# Mutating a nanobody against a bacterial Mov34/MPN/PAD-1 protein

A lone histidine stood out among the otherwise hydrophobic strand residues of the binding site on this target, a bacterial Mov34/MPN/PAD-1 family protein. The structures and binding effects described here were all predicted by computation, and none was measured.

Target: MIVVPIGASGQRLVFTSAVIEHFEKYQQLRWWQREAGGQLFARLALPEILIEEATGPRPTDWRTRNTYRPNRAAEQLEIANRFSRDLHFIGDWHTHPERVPAPSRTDIESMHEMVRKSAHHFNGFVLTIVGTDPLPRSLYVSVVSGSNMFPLSATKPIQ

Starting nanobody: QVQLVESGGGLVQAGDSLRLSCAASGRAFSNYAMGWFRQALGKEREFVAVISGDGKEAYYTDSVKGRFTISRDNAKNTVYLQMNSLKPEDTAVYYCARGGTSDVIRFLLLTDELYWGQGTQVTVSS

The two are predicted to dock like this:
């Protein structure tokens, strides 16, 4: 599992082993692998926010080497289904073919558009990008607020 | 600019109950999640409880579950923290906080963007 503190709040995101395995399954390690993505769901065991499920990619999602377009109807069903099990939609994940990822210009534009369009409804605010280096090095995590992105850093494992 | 004014702190004995109140200024109180944090002497501020704007979702840090209850009265622009079975380790300055949206997840993720009250002291003697 990977622990990501949320600023100085005393709270932390915890990516479970199941979620890390899901990310590793879809890392773009070969030239032919398409961009993958999906939604992240968390259980609140405060001060820990336990990211216990990652969904996607779905057979109905549109995927290329550099593009991931989720099936939005499927996303809404996933959110409702997980909420009935005390799993909260917290954000999105997707893969990049570079070793240590950063948000692309397209990622930033998409996030700004989503925030603008959902001013009255909250969609996920954790952006997670998975690169090709071994995790956690290839894990980019940020929290999005309005037009701002606040990158977070994973803590190193205790030896 | 929103102002948050806490009240109801004081000195009590272990096992006692205490109710904190936080009156919020500004418009559209029900659009904002509200919560409580506390800071003991020499420690970092820690999350205690949060309630959604409509009052239908509430979450607590594990150490206070079953003892503390957060509630809100949107007609009075006020959030409350009922603290039962108080322990000496509950001694802290308690801060009211207001989120930027009605959502409890956003409140929890974006603590640097919360609006803060000045705090009220709660002291629990053994």
């Amino acid at each position: 599992m990977i622990v990501v503190p949320i600023g100085a709040s005393g709270q932390r995101l915890v990516f479970t082993s199941a979620v890390i395995e899901h990310f590793e399954k879809y890392q773009q390690l070969r030239w032919w692998q398409r961009e993958a993505g999906g939604q992240l769901f968390a259980r609140l065991a405060l001060p820990e926010i336990l990211i216990e499920e990652a969904t996607g990619p779905r057979p109905t999602d549109w995927r290329t080497r550099n593009t991931y377009r989720p099936n939005r109807a499927a996303e809404q069903l996933e959110i409702a289904n997980r909420f009935s099990r005390d799993l909260h939609f917290i954000g999105d994940w997707h893969t990049h073919p570079e070793r240590v990822p950063a948000p692309s210009r397209t990622d930033i534009e998409s996030m700004h558009e989503m925030v603008r369009k959902s001013a009255h409804h909250f969609n996920g605010f954790v952006l997670t990008i998975v690169g090709t280096d071994p995790l956690p090095r290839s894990l980019y995590v940020s929290v999005v607020s309005g037009s701002n992105m606040f990158p977070l850093s994973a803590t190193k494992p205790i030896q | 600019q929103v102002q948050l004014v806490e009240s109801g702190g004081g000195l009590v004995q272990a096992g006692d109950s205490l109710r904190l109140s936080c009156a919020a200024s500004g418009r559209a109180f029900s659009n904002y999640a509200m919560g409580w944090f506390r800071q003991a002497l020499g420690k970092e501020r820690e999350f205690v409880a949060v309630i959604s704007g409509d009052g239908k979702e509430a979450y607590y840090t594990d150490s206070v579950k079953g003892r503390f209850t957060i509630s809100r009265d949107n007609a009075k622009n006020t959030v409350y923290l009922q603290m039962n079975s108080l322990k000496p380790e509950d001694t802290a300055v308690y801060y009211c906080a207001r989120g930027g949206t009605s959502d409890v997840i956003r409140f929890l993720l974006l603590t640097d963007e919360l609006y803060w009250g000045q705090g009220t002291q709660v002291t629990v003697s053994s």

Numbering is sequential along each chain, without an antibody scheme. The histidine, target His88, hydrogen-bonded to Tyr59 in the nanobody's CDR2. Every mutation lay in CDR3, so positions 103 to 113 below are the nanobody's and their partners are the target's. Each mutant was compared with the parent sequence, meaning the best design so far.

## Histidine in place of Leu108, isoleucine in place of Thr111

Leu108 packed against Leu44 and Leu46, its backbone hydrogen-bonded to Gln11, and Thr111 touched Ser9. When both mutations were introduced, the predicted complex was far weaker. No reliable pose emerged; a polar imidazole may have suited those leucines poorly, though neither mutation was isolated.

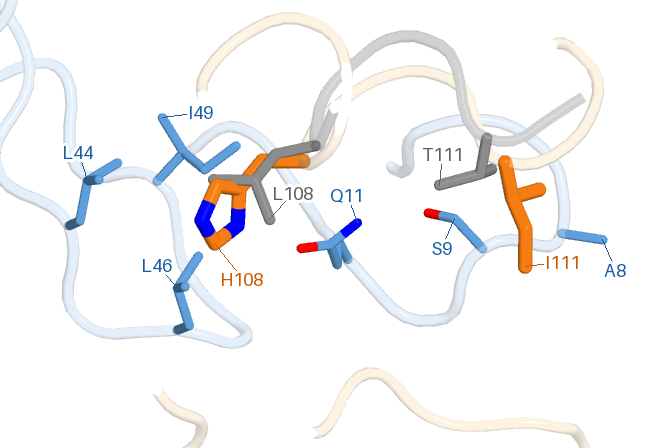
Histidine 108 and isoleucine 111 laid onto the parent's pose near Ser9, Leu44 and Leu46, with old side chains gray, new ones orange and target residues blue. In every panel, a dashed line is a polar contact in that particular model; the text follows the consensus of the predictions, so the two can differ.

## Tryptophan in place of Ile105, phenylalanine in place of Glu113

Ile105 lay against Leu44, His88 and Ile90, while Glu113 hydrogen-bonded to Ser145. This mutant may well bind far less tightly than the parent, according to the prediction. Its placement was uncertain, and either the bulky indole or the loss of a hydrogen-bonding side chain could have been responsible.

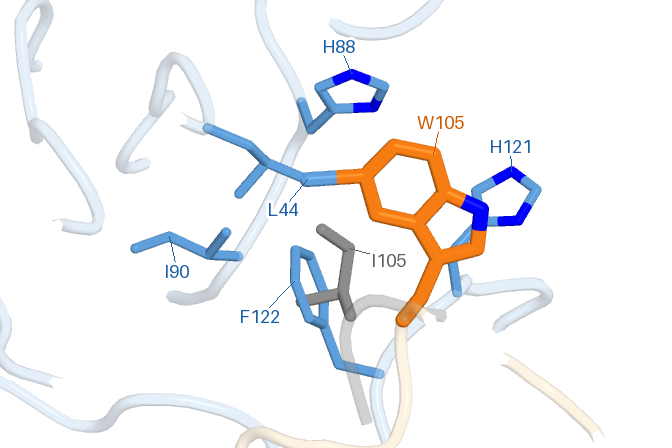
Tryptophan in place of Ile105, near Leu44, His88 and Ile90.

## Arginine in place of Leu109, aspartate in place of Glu113

Leu109 rested on Ile90 and Val126, and Glu113 reached Ser145. The sequence containing both mutations bound much more loosely in the model, with no convincing pose. Burying arginine's charge was plausibly costly, and the shorter aspartate may have fallen short of the serine.

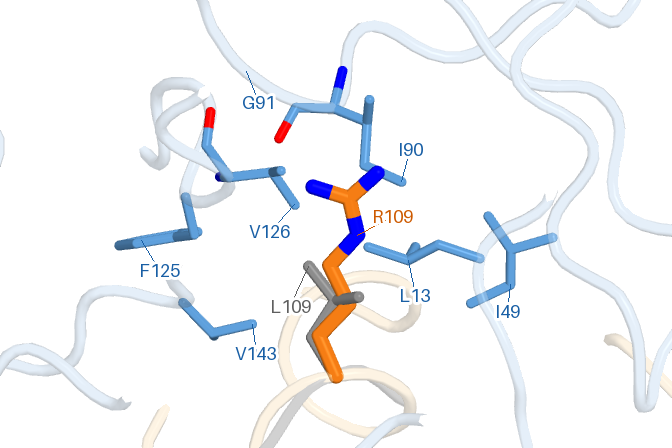
Arginine in place of Leu109, laid onto the parent's pose near Ile90 and Val126.

## Methionine in place of Leu108

Here only the leucine facing Leu44 and Leu46 changed. From what the model said, methionine likely diminished binding greatly, and the nanobody could not be placed reliably. Since methionine is also hydrophobic and can make the same backbone bond to Gln11, leucine's branched shape seemed to matter.

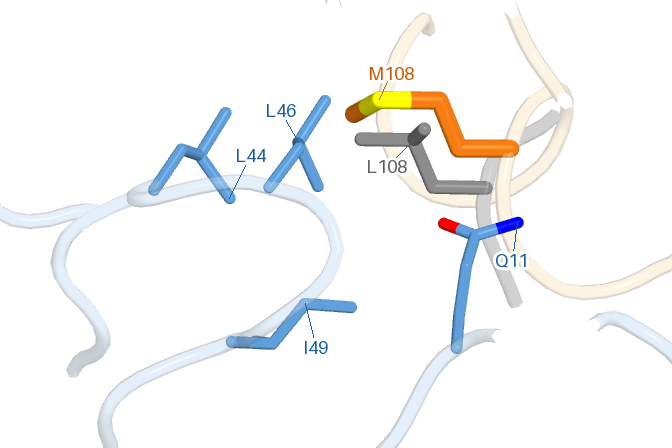
Methionine in place of Leu108, near Gln11, Leu44 and Leu46.

## Tyrosine in place of Asp103, leucine in place of Arg106

Both original residues touched Phe122, and Arg106 also lay on Phe125. By the model's reckoning, the mutant was a far weaker binder than the parent. Without a trustworthy pose, I could only suspect that the ring or the branched leucine fitted badly.

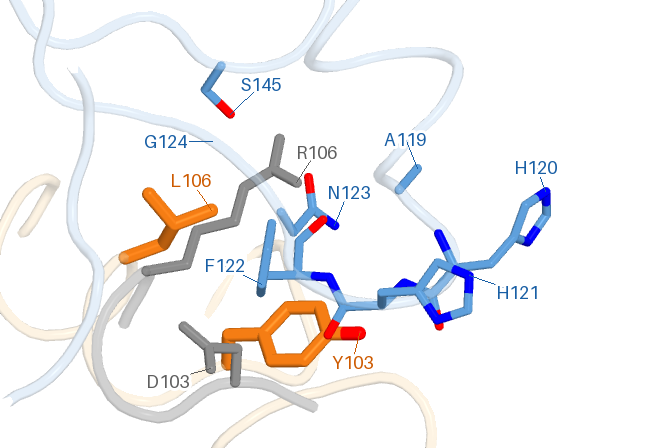
Tyrosine 103 and leucine 106 near His121, Phe122 and Asn123.

## Isoleucine in place of Arg106, tyrosine in place of Leu109

Arg106 contacted Phe122 and Phe125, and Leu109 contacted Ile90 and Val126. With these mutations, the computed complex was much weaker and its arrangement uncertain. Tyrosine may have crowded the aliphatic patch, although isoleucine could equally have been at fault.

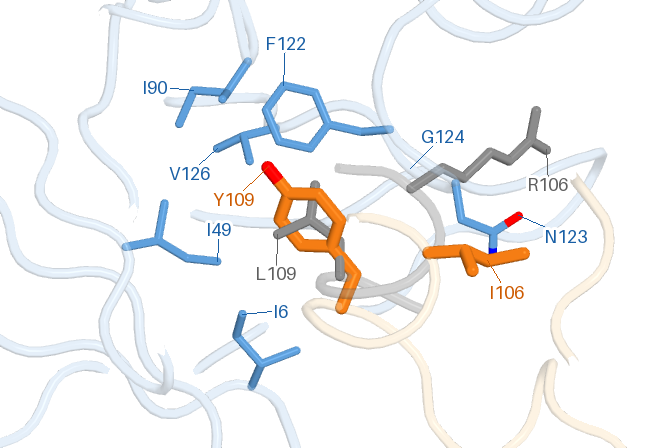
Isoleucine 106 and tyrosine 109 near Ile90, Phe122 and Val126.

## Asparagine in place of Asp103, alanine in place of Arg106

These mutations removed both charges beside Phe122. The modelled mutant may well bind more tightly than the parent, and it became the new parent sequence.

Asn103 only grazed His120, His121 and Phe122, and Ala106 made no lasting contact. The gains lay further along: Leu110 and Asp112 met Phe150, and Glu113 hydrogen-bonded to Asn148. Shedding bulk or charge perhaps let the loop settle, but the credit belonged to the pair.

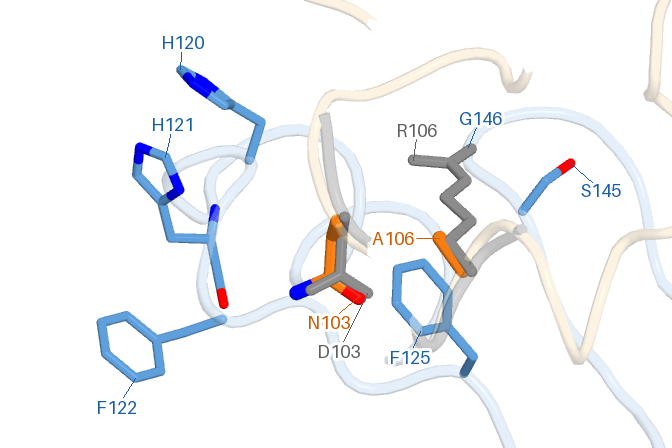
Asparagine 103 and alanine 106 near His120, His121, Phe122 and Phe125.

## Leucine in place of Ile105

Ile105 now touched Leu44 and His88. The sequence containing leucine was predicted to bind more tightly and was carried forward.

Leu105 kept Leu44 but exchanged His88 for Asn123 and Phe125. Asn103 gained a hydrogen bond to Asn123 and contact with Phe125, and Leu110 reached Val144, while Leu108 left Leu44. Moving the branch one carbon outward apparently seated the loop better.

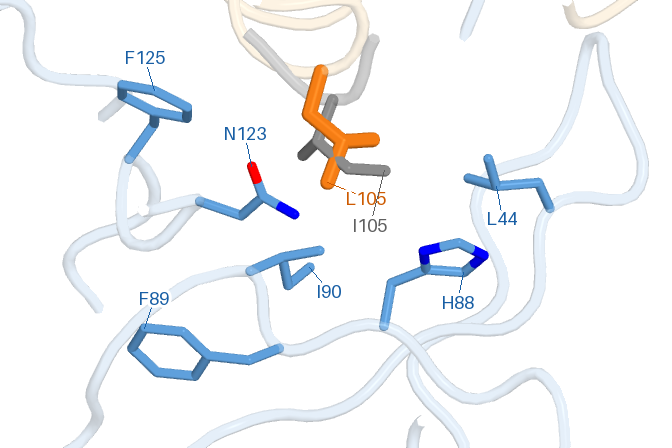
Leucine in place of Ile105, near Leu44, His88, Asn123 and Phe125.

## Glutamate in place of Leu108, valine in place of Glu113

Leu108 held Leu46 and, through its backbone, Gln11; Glu113 hydrogen-bonded to Ser145 and Asn148 and lay on Phe150. The model suggested that the pair likely diminished binding severely, and gave no dependable pose. A carboxylate probably suited Leu46 poorly, and valine could not replace glutamate's hydrogen bonds.

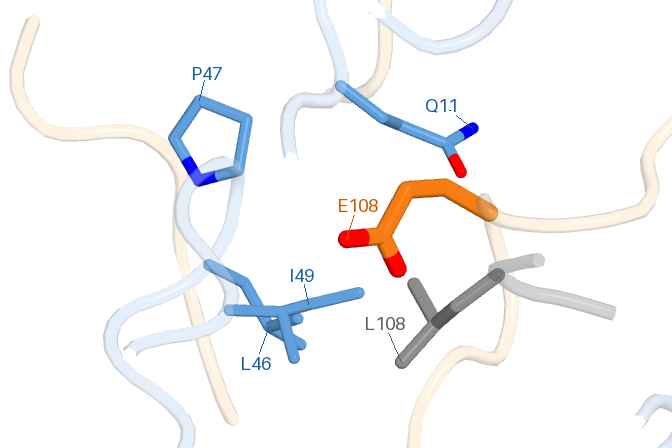
Glutamate in place of Leu108, near Gln11, Leu46 and Ile49.

## Methionine in place of Leu105, serine in place of Leu108

Leu105 packed on Leu44, Asn123 and Phe125, and Leu108 on Leu46. The model reckoned this mutant a much weaker binder and could not settle its position. Serine presumably left Leu46 uncovered; methionine's share was unknown.

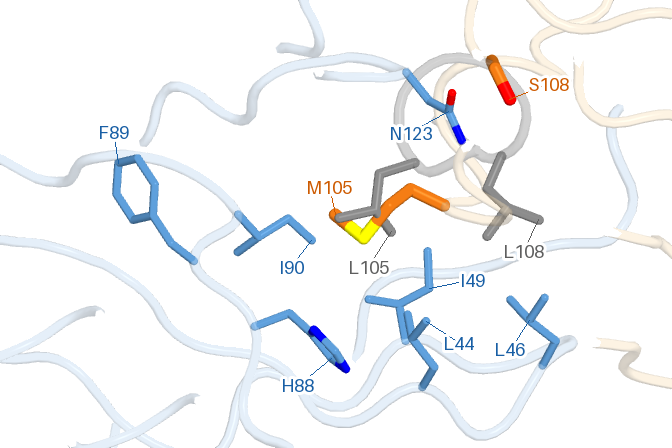
Methionine 105 and serine 108 near Leu44, Leu46 and Asn123.

## Valine in place of Thr111, tryptophan in place of Asp112

Thr111 touched Ser9, and Asp112 touched Phe150. When both mutations were introduced, the predicted complex was tighter, and this became the parent sequence.

Val111 kept Ser9 and added Ile6, while Trp112 spread across Ile6, Gly7, Phe150 and Leu152. Trading polar groups for a methyl and an indole probably buried more of this hydrophobic patch, though their contributions were not separated.

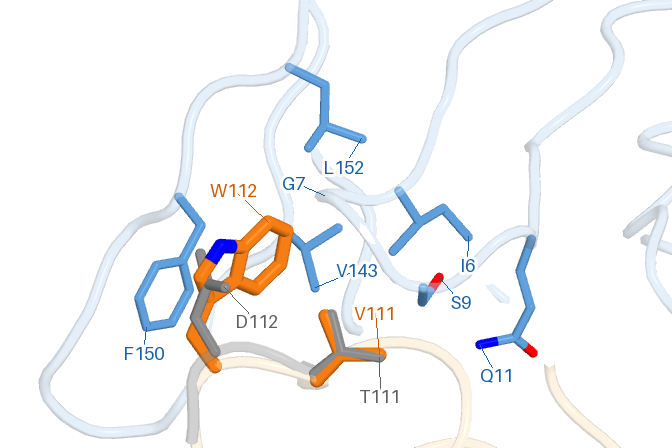
Valine 111 and tryptophan 112 near Ile6, Ser9, Phe150 and Leu152.

## Serine in place of Leu105

In this parent, Leu105 packed only against Leu44. Taken alone, serine may well make binding far looser, going by the prediction. No credible pose remained, suggesting that a small polar residue could not supply the packing needed here.

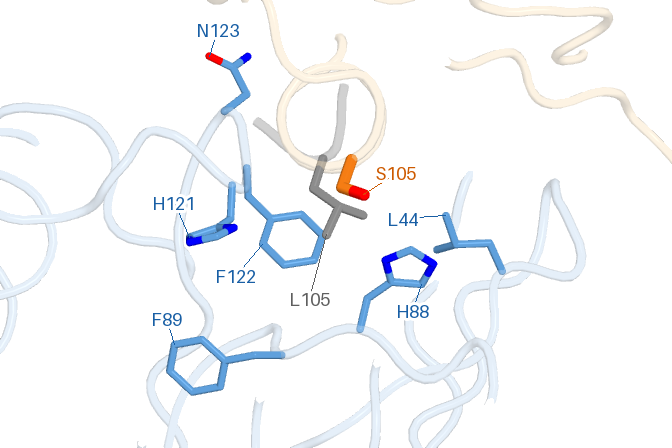
Serine in place of Leu105, near Leu44 and His88.

## Serine in place of Asn103

Asn103 now just brushed Asn123 and Phe125. The sequence containing serine bound with about unchanged tightness in the model, and the parent was kept. Ser103 had no persistent partner, and Ala106, Leu109 and Leu110 lost Phe125, so those contacts seemed dispensable.

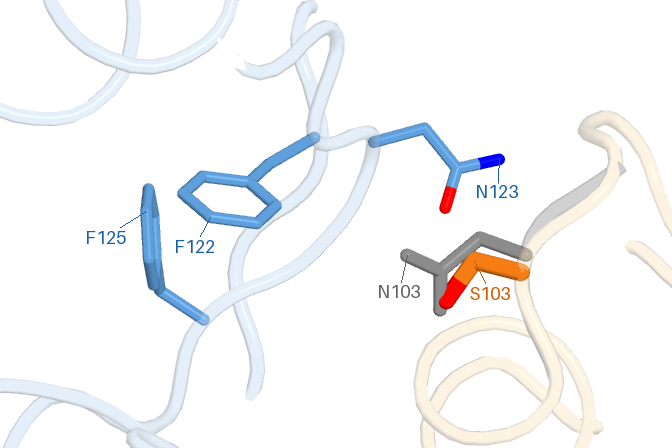
Serine in place of Asn103, near Phe122, Asn123 and Phe125.

## Leucine in place of Ala106

Ala106 sat against Phe125. From what the model said, leucine likely diminished binding. It touched Phe122, Asn123 and Gly124 instead, while Leu109 and Leu110 lost Phe125. Its bulk may have shifted the loop, since losing Phe125 had cost the previous mutant little.

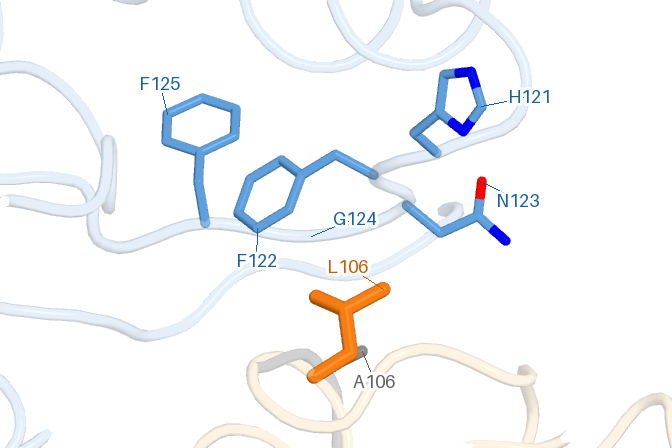
Leucine in place of Ala106, near Phe122, Asn123, Gly124 and Phe125.

## Tyrosine in place of Asn103, phenylalanine in place of Leu105

Asn103 skimmed Asn123 and Phe125, and Leu105 rested on Leu44. By the model's reckoning, this was a far weaker binder, with no well-defined pose. Either ring may have been too large, consistent with the earlier aromatics at these positions.

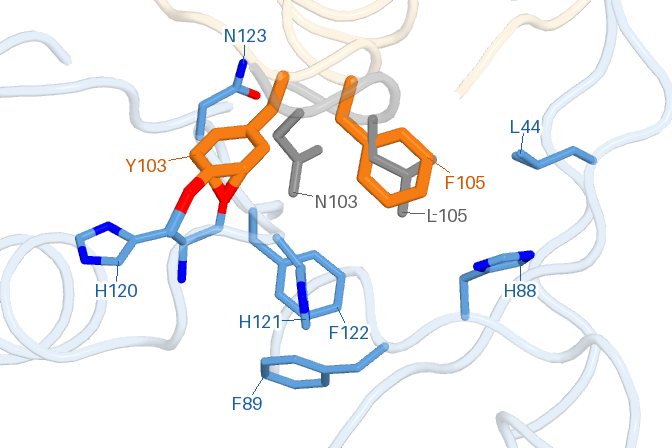
Tyrosine 103 and phenylalanine 105 near Leu44, His88 and Phe122.

## Isoleucine in place of Leu105, asparagine in place of Glu113

Leu105 touched Leu44, while Glu113 engaged Ser145, Asn148 and Phe150. With both mutations, the computed complex was weaker.

Ile105 packed on Leu44 and His88, Asn113 kept only its bond to Ser145, and Ala106, Leu109 and Leu110 lost Phe125. Isoleucine had already fared worse than leucine here, and asparagine's shorter reach may have added to the loss.

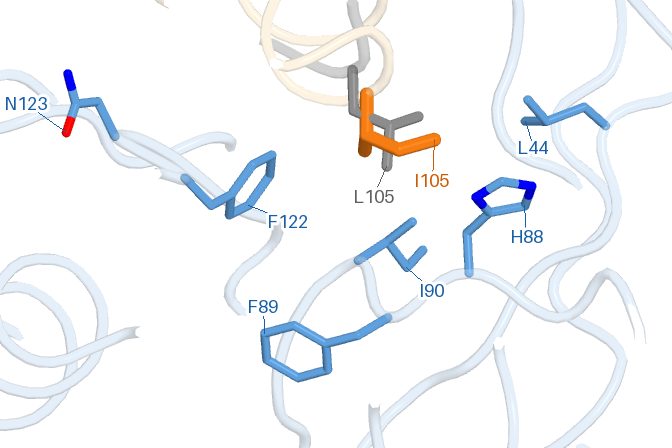
Isoleucine in place of Leu105, near Leu44, His88 and Ile90.

## The resulting design and the target's preferences

The best design carried Asn103, Leu105, Ala106, Val111 and Trp112. It was predicted to bind far better than the starting nanobody, with a confidently modelled interface.

Final sequence: QVQLVESGGGLVQAGDSLRLSCAASGRAFSNYAMGWFRQALGKEREFVAVISGDGKEAYYTDSVKGRFTISRDNAKNTVYLQMNSLKPEDTAVYYCARGGTSNVLAFLLLVWELYWGQGTQVTVSS

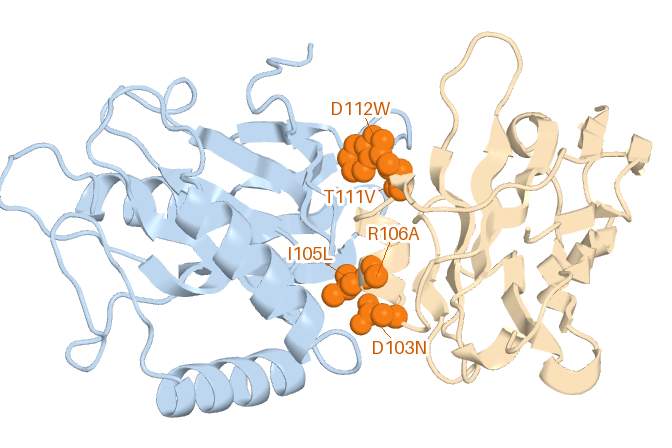
The final complex, with the target pale blue, the nanobody pale orange and the side chains that differ from the start as orange spheres.

The predictions favored a hydrophobic CDR3 of particular shape: leucine at 105 against target Leu44, leucine at 108 against Leu46, and valine at 111 with tryptophan at 112 over the patch around Ile6 and Phe150. Leu109, on Ile49, Phe125 and Val126, and Glu113, bonding to Ser145 and Asn148, looked worth keeping, though each was changed only alongside another residue. Leu110, on Val143 and Phe150, went untested, as did nanobody Arg45, Phe47 and Asp62, whose backbones bonded to target Gly10, Ser9 and Leu46.

Elsewhere, the predictions favored small residues: asparagine or serine at 103 and alanine at 106. They argued against larger side chains at 106, serine at 105 and even a conservative replacement at 108, and, less certainly, against aromatics at 103 or 105.